Engineer: The target is a thioesterase family protein from Agrobacterium vitis: MNDLLPVNLEARSTLLIEFVFTIRKRHLATTLGGDEDVIATAVLIHWAELAATQLLKERYEGSYRTSVGTVVEIKHIASALLHEKITVRVQLMRLVLGIARFSIDITAQDSGRLLMQGSHERKVNTE

The starting minibinder is: MSAAERAERTARRLAAPLLGDRPPRIELKERSTDAIEVFEFTIRYYDDDPGDDPVLIIRIYEAKQ

Folding the sequences together gives this model.
């Protein structure tokens, strides 16, 4: 497909991905030099980026080549402890000319307490 | 490829870093409303006991046409 043709910009098939996992020691052990038994911010961001990437792969399917993160804008509001269950929710909010914007919300599953909130942008490269 | 097949591929890709080399057991539940289909994957290690907590639960929400 010629890149100069209009691109279908509808973000209709997949609305969002959320996943729930239990914080394990390995999620804490990736924190350099830290003494605290809390989940690392970098781990949360990494997982949000993985989900964002999968949303793009699903939307572009066979035309997907790569994407790169261009913006991460987040606030780590509260900590989560070992053995807590957390929900990571990533939603595609806008996709215009190969620039995708996502919302990220991370909460403690049992209480609903907000742990992290923000946005992420990725540039999609297609064939 | 069906929506469920695409959702499973996504779920497996998201789960892979948590699973490492350990094989998974994956259960799918589908739910829908008038507007939304939800594919919920419960992922355990293959050799986990039935009472063990899941490694990961993934919910993929898709709009119906």
């Amino acid at each position: 497909m010629n890149d100069l043709l209009p691109v279908n910009l509808e973000a209709r098939s997949t609305l969002l991905i959320e996943f729930v996992f239990t914080i394990r020691k390995r999620h804490l052990a990736t924190t350099l030099g830290g003494d605290e038994d809390v989940i690392a911010t970098a781990v949360l961001i990494h997982w949000a980026e993985l989900a964002a990437t999968q949303l793009l792969k699903e939307r572009y399917e066979g035309s997907y080549r790569t994407s790169v993160g261009t913006v991460v804008e987040i606030k780590h509001i509260a900590s989560a402890l070992l053995h807590e269950k957390i929900t990571v929710r990533v939603q595609l909010m806008r996709l215009v000319l190969g620039i995708a914007r996502f919302s990220i919300d991370i909460t403690a599953q049992d209480s609903g307490r907000l742990l992290m909130q923000g946005s992420h942008e990725r540039k999609v490269n297609t064939e | 490829m069906s929506a469920a097949e695409r959702a499973e591929r996504t779920a497996r890709r998201l789960a892979a870093p948590l699973l490492g080399d350990r094989p998974p057991r994956i259960e799918l539940k589908e739910r829908s409303t008038d507007a939304i289909e939800v594919f919920e994957f419960t992922i355990r290690y293959y050799d986990d006991d039935p009472g063990d907590d899941p490694v990961l639960i993934i919910r993929i929400y898709e709009a119906k046409q």

All structures and outcomes here are computed predictions of the interface, not measurements.

Is the Y61W variant predicted to bind more strongly or more weakly than the starting design?

Analyst: Much more strongly, so it becomes the template. On the binder's third strand, Trp61 keeps tyrosine's backbone hydrogen bonds to target Leu15 and Leu16 and still lies against Leu16 and Glu18, though the hydrogen bond to Glu18 goes. Binder Leu18 also gains target Phe19 and Phe21. I infer that this site values ring packing over a hydroxyl.

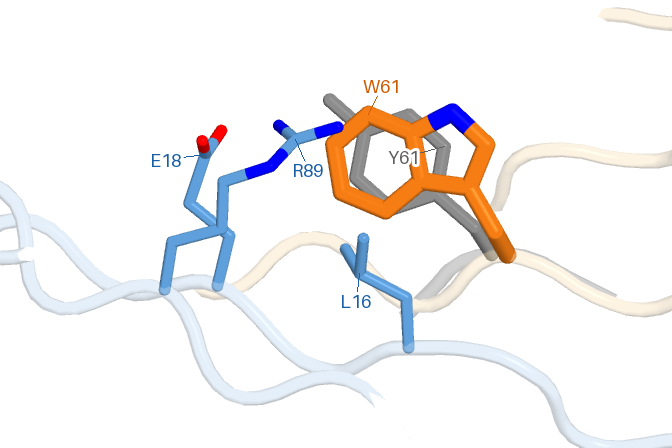
Y61W beside target Leu16, Glu18 and Arg89, with the old side chain gray, the new one orange and target residues blue. In every panel, a dashed line is a polar contact in that particular model; the text counts only contacts that most of the models share.

Engineer: What does L19I+L56Y do to predicted affinity?

Analyst: Lowers it sharply. Helix residue Leu19 touched target Phe21, and third-strand Leu56 touched Phe19 and Phe21. The variant has no reliable placement on the target, so I can't describe new contacts or blame either mutation.

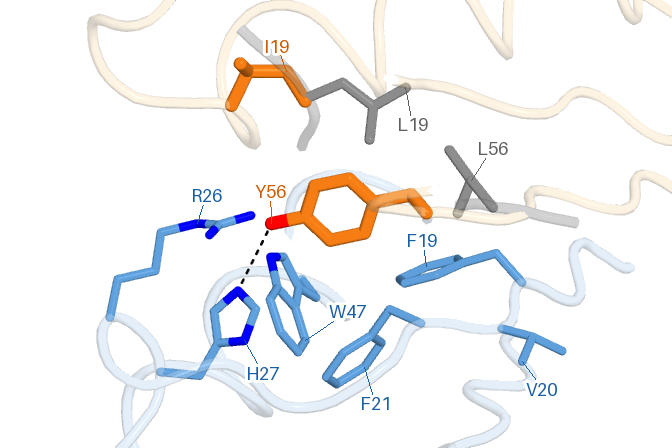
L19I+L56Y near target Phe19, Phe21 and Trp47.

Engineer: Does E62H make the modelled binder stickier?

Analyst: No, far less sticky. Third-strand His62 keeps glutamate's contact with target Thr14, adding a hydrogen bond there and a contact with Arg12. But binder Arg9 loses its salt bridge to target Glu61, and binder Arg13 comes near the like-charged target Lys57. Those helix changes may outweigh the local gains.

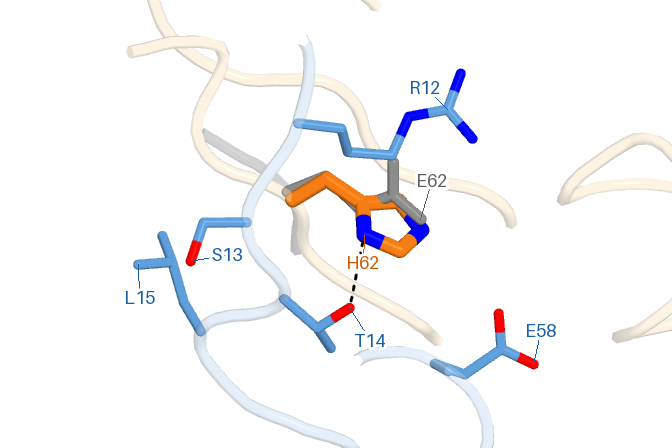
E62H near target Arg12, Thr14 and Glu58.

Engineer: Is R6K+R9K a stronger or weaker binder in the predictions?

Analyst: Much weaker. These helix arginines formed salt bridges, Arg6 with target Glu10 and Arg9 with Glu58 and Glu61. Lys6 only grazes the target, and Lys9 has no lasting contact. Charge is conserved, so arginine's reach and broader hydrogen bonding probably matter at one or both positions.

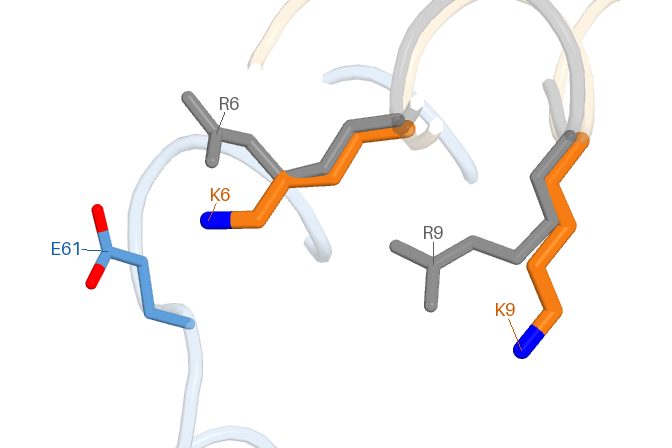
R6K+R9K near target Glu61, with the old binder overlaid on the new pose.

Engineer: How does P17V+L19N affect computed affinity?

Analyst: It falls steeply. In the helix, Pro17 rested against target Leu50 and Leu19 against Phe21. This candidate finds no dependable binding position. Polar asparagine seems a poor partner for a phenyl ring, but its effect can't be separated from valine's.

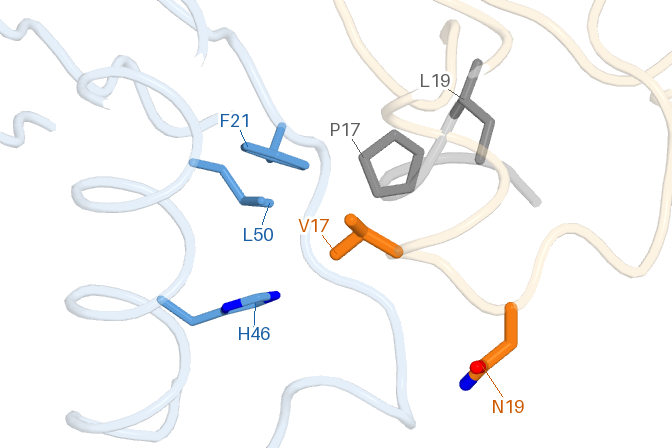
P17V+L19N near target Phe21, His46 and Leu50.

Engineer: Is P17D+W61F predicted to be stickier?

Analyst: Yes, stickier, and it becomes the template. Asp17 retains proline's contact with target Leu50 and adds a hydrogen bond to Gln54, whose amide suits a carboxylate. Phe61 preserves tryptophan's backbone pairing and its contacts with target Leu16 and Glu18. Either mutation could be responsible.

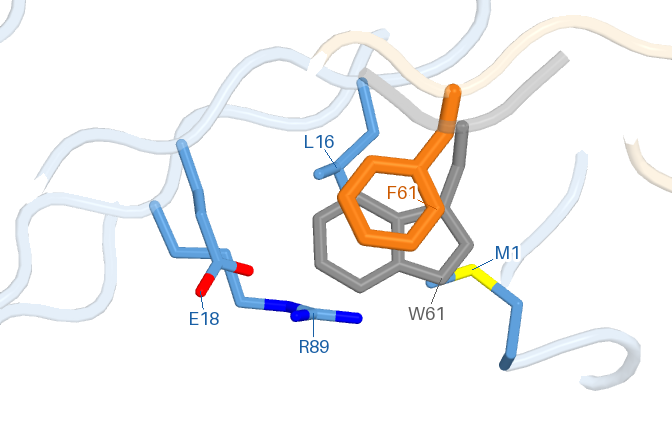
W61F beside target Leu16, Glu18 and Arg89.

Engineer: Should A3L bind more strongly or more weakly?

Analyst: Much more weakly, by prediction. Early in the helix, alanine and leucine both just brush target Arg12, so local contacts don't explain it. Farther along, binder Arg9 loses its salt bridge to target Glu61, and binder Leu14 and Asp17 leave target Leu50, suggesting a shifted helix.

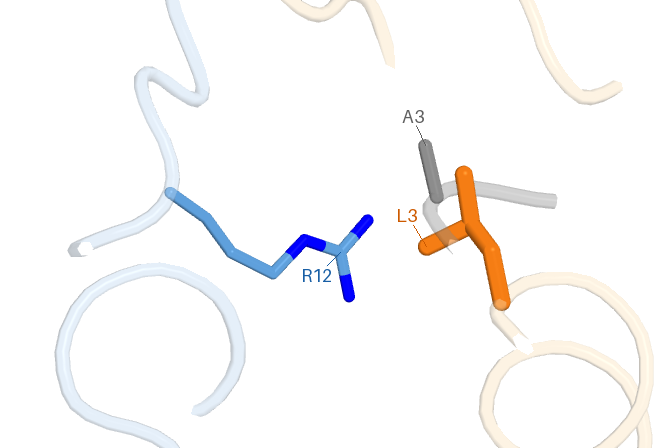
A3L near target Arg12.

Engineer: What does A7H+L56M do to modelled affinity?

Analyst: Lowers it. In the helix, His7 hydrogen-bonds to target Glu58, which alanine hardly reached, while Met56 keeps leucine's contacts with target Phe19 and Phe21. However, binder Arg6 and Arg9 lose their salt bridges to target Glu61, and binder Asp17 its bond to Gln54. The pair may trade away more than it gains.

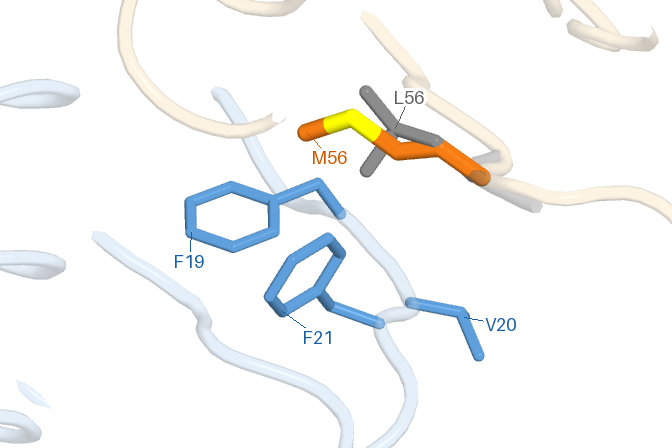
L56M beside target Phe19, Val20 and Phe21.

Engineer: Does E37D+A63E make the binder stickier?

Analyst: No, it's predicted to be about equally sticky, so the template stays. On the second strand, shorter Asp37 loses glutamate's salt bridge to target Arg12. On the third, Glu63 keeps alanine's backbone bond to target Ser13 and its contact with Leu15.

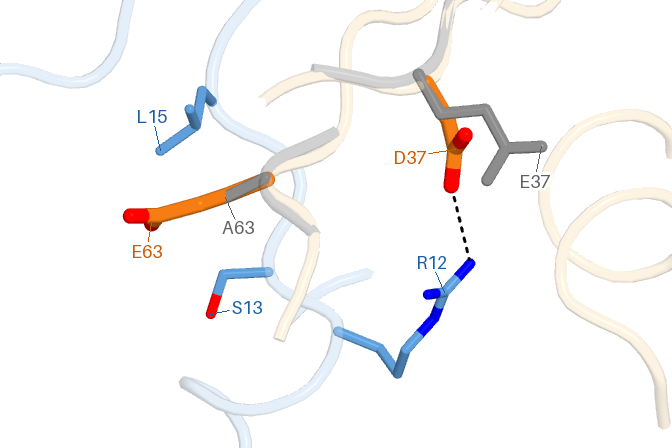
E37D+A63E near target Arg12, Ser13 and Leu15.

Engineer: Is E37T predicted to be stronger or weaker than the template?

Analyst: Neither, about on par, and it isn't kept. Thr37 gives up the salt bridge to target Arg12 and makes no persistent contact. That bridge appears dispensable, perhaps because water competes well for such charges.

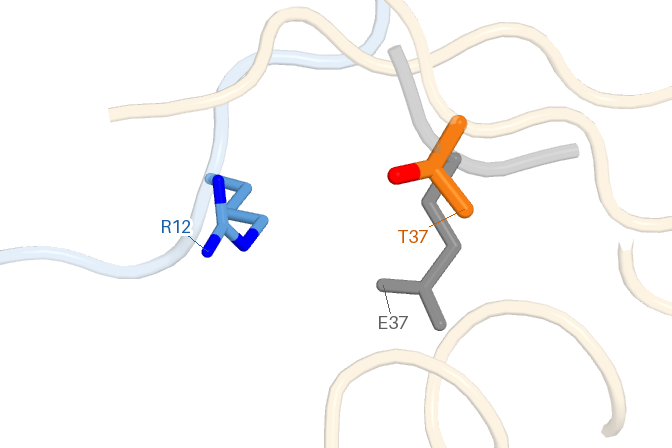
E37T near target Arg12.

Engineer: What happens to predicted affinity with D53I+F61Y?

Analyst: It drops a long way. In a binder loop, Ile53 can't maintain aspartate's salt bridge to target Lys85. Tyr61 keeps the backbone pairing but exchanges phenylalanine's packing against target Glu18 for a hydrogen bond. Tyrosine also trailed tryptophan earlier, though both mutations could contribute here.

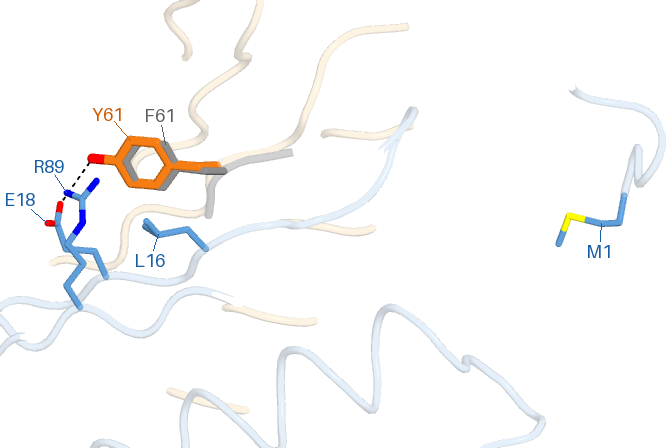
F61Y beside target Leu16, Glu18 and Arg89.

Engineer: Does E37T+E62M make the modelled binder stickier?

Analyst: Yes, stickier, and this is the new template. Thr37 again loses the bridge to target Arg12 and was neutral alone, which points to Met62. Glu62 hydrogen-bonded to target Thr14 but sat near the like-charged Glu58. Methionine removes that repulsion and lies along target Arg12, Ser13 and Thr14. Histidine removed the negative charge too and fared badly, so a flexible, nonpolar shape probably counts.

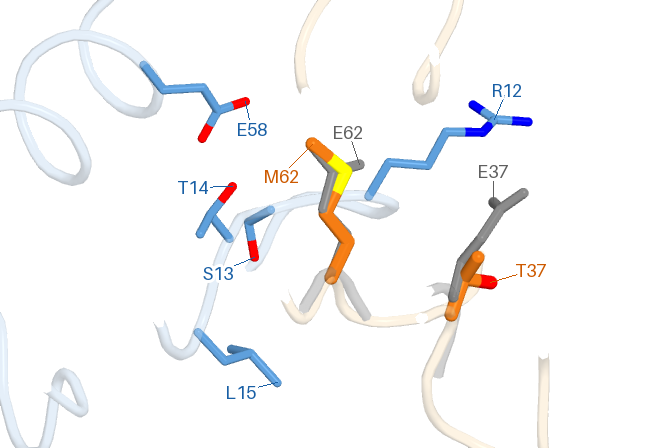
E37T+E62M near target Arg12, Ser13, Thr14 and Glu58.

Engineer: Is R59N computed to bind more strongly or more weakly?

Analyst: Neither, so Arg59 stays. On the third strand, asparagine replaces the salt bridge to target Glu18 with a hydrogen bond and preserves the backbone bond to that residue. Positive charge seems optional here.

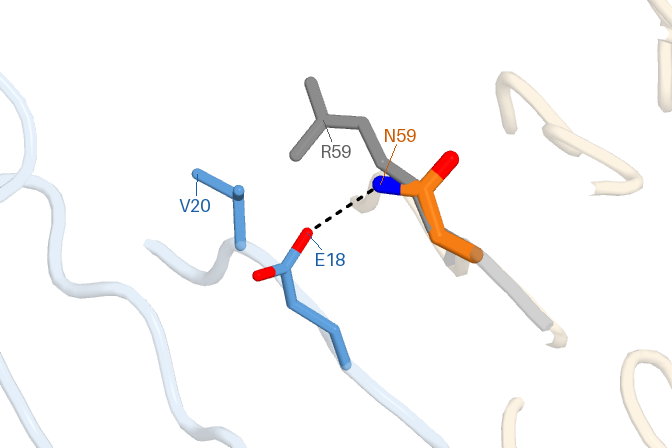
R59N beside target Glu18 and Val20.

Engineer: What does A63E alone do to affinity?

Analyst: Nothing meaningful in the predictions, and it isn't adopted. Glu63 loses alanine's backbone bond to target Arg12 but retains the one to Ser13 and the contact with Leu15. As before, the longer side chain seems merely tolerated.

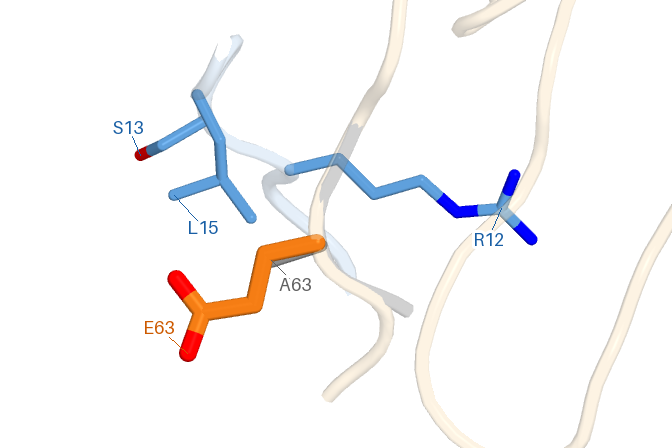
A63E near target Arg12, Ser13 and Leu15.

Engineer: Is L14Q+L56F expected to be stickier?

Analyst: No, far less sticky. Helix residue Leu14 nestled against target Leu50, Ala51 and Gln54, whereas Gln14 only hydrogen-bonds to Gln54. Phe56 keeps target Phe21 but loses Phe19. Both give up nonpolar contact, a plausible cost that I can't divide between them.

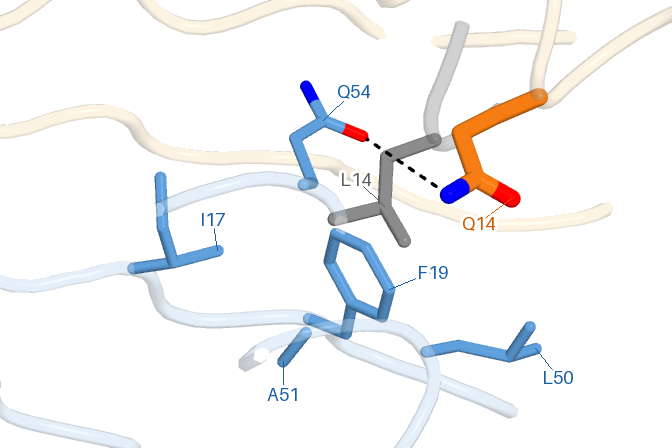
L14Q near target Leu50, Ala51 and Gln54.

Engineer: Is S2T stronger or weaker in the predictions?

Analyst: Neither, and the template is unchanged. At the binder's N-terminal end, neither serine nor threonine holds on to the target, so the extra methyl has no evident partner.

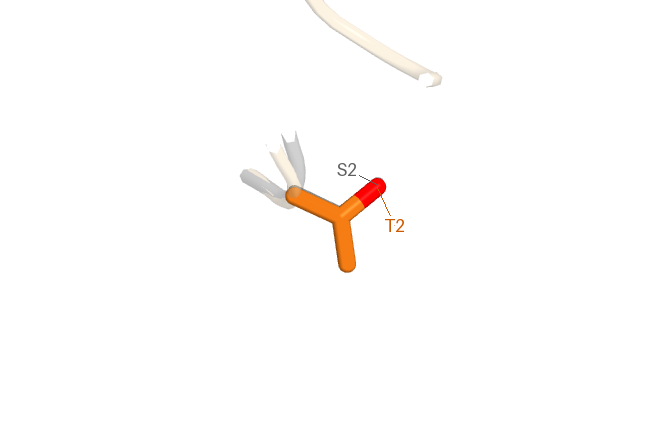
S2T, with no target residue close enough to draw.

Engineer: What does Q65N do to computed affinity?

Analyst: It holds steady, and Gln65 stays. That C-terminal glutamine leans on target Arg12, while the shorter asparagine only skims Ala11 and Arg12. This terminal contact apparently contributes little.

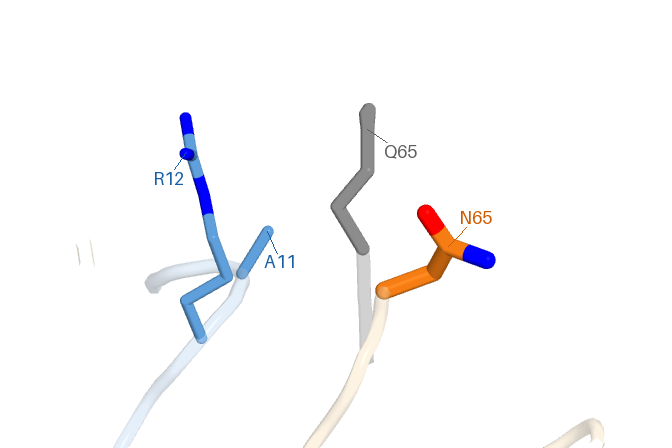
Q65N near target Ala11 and Arg12.

Engineer: Does L56N make the binder stickier?

Analyst: No, it's predicted to be far less sticky. Asn56 gains hydrogen bonds to target Val20 and Thr22 but abandons leucine's contacts with Phe19 and Phe21. Binder Leu19 also leaves Phe21. With this mutation isolated, I infer that polar bonds can't replace a good nonpolar fit against those rings.

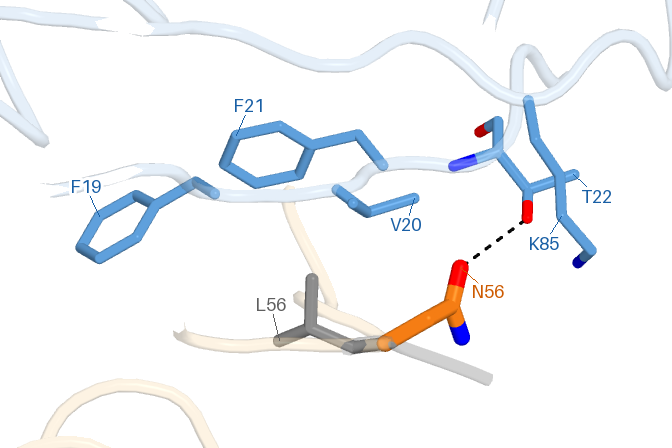
L56N near target Phe19, Phe21 and Thr22.

Engineer: Is D48R predicted to be a stronger or weaker binder?

Analyst: Neither, so it isn't kept. Neither side chain in this binder loop engages the target consistently. Binder Asp53 loses its packing against target Lys85, but the charge reversal makes little difference overall.

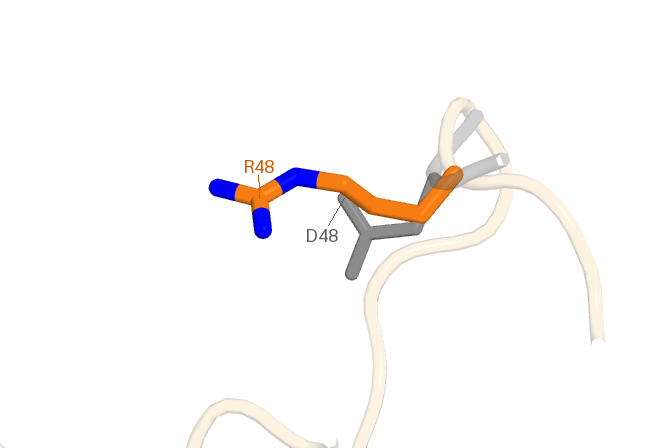
D48R, with no target residue close enough to draw.

Engineer: Which design comes out best?

Analyst: The template carrying P17D+E37T+Y61F+E62M, predicted to bind far more strongly than the start: MSAAERAERTARRLAADLLGDRPPRIELKERSTDAITVFEFTIRYYDDDPGDDPVLIIRIFMAKQ

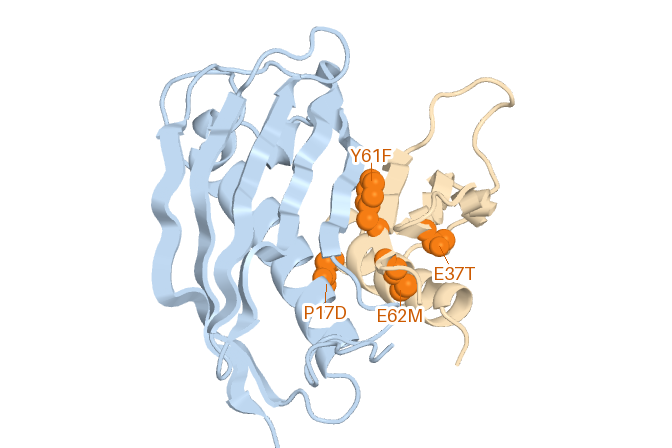
The final complex, with the target pale blue, the binder pale orange and side chains that differ from the start as orange spheres.

Engineer: What does this target want from a binder?

Analyst: The predictions favor a strand paired with the target's backbone from Arg12 to Val20, through binder positions 57, 59, 61 and 63. Position 61 does best in designs with a ring lacking a hydroxyl against target Leu16, and 62 with methionine along Arg12 to Thr14.

They also favor leucines at binder positions 14, 18, 19 and 56, covering target Phe19, Phe21, Trp47, Leu50 and Ala51. Around that patch, the best design sets Arg6 and Arg9 against target Glu58 and Glu61, Asp17 against Gln54, and Asp53 against Lys85, though none of these is tested alone.

The predictions argue against asparagine at binder position 56, histidine at 62, leucine at 3 and lysines replacing Arg6 and Arg9 together. Positions 2, 37, 48, 59, 63 and 65 tolerate the substitutions tried. Above all, they discourage gaining a hydrogen bond at the expense of nonpolar packing.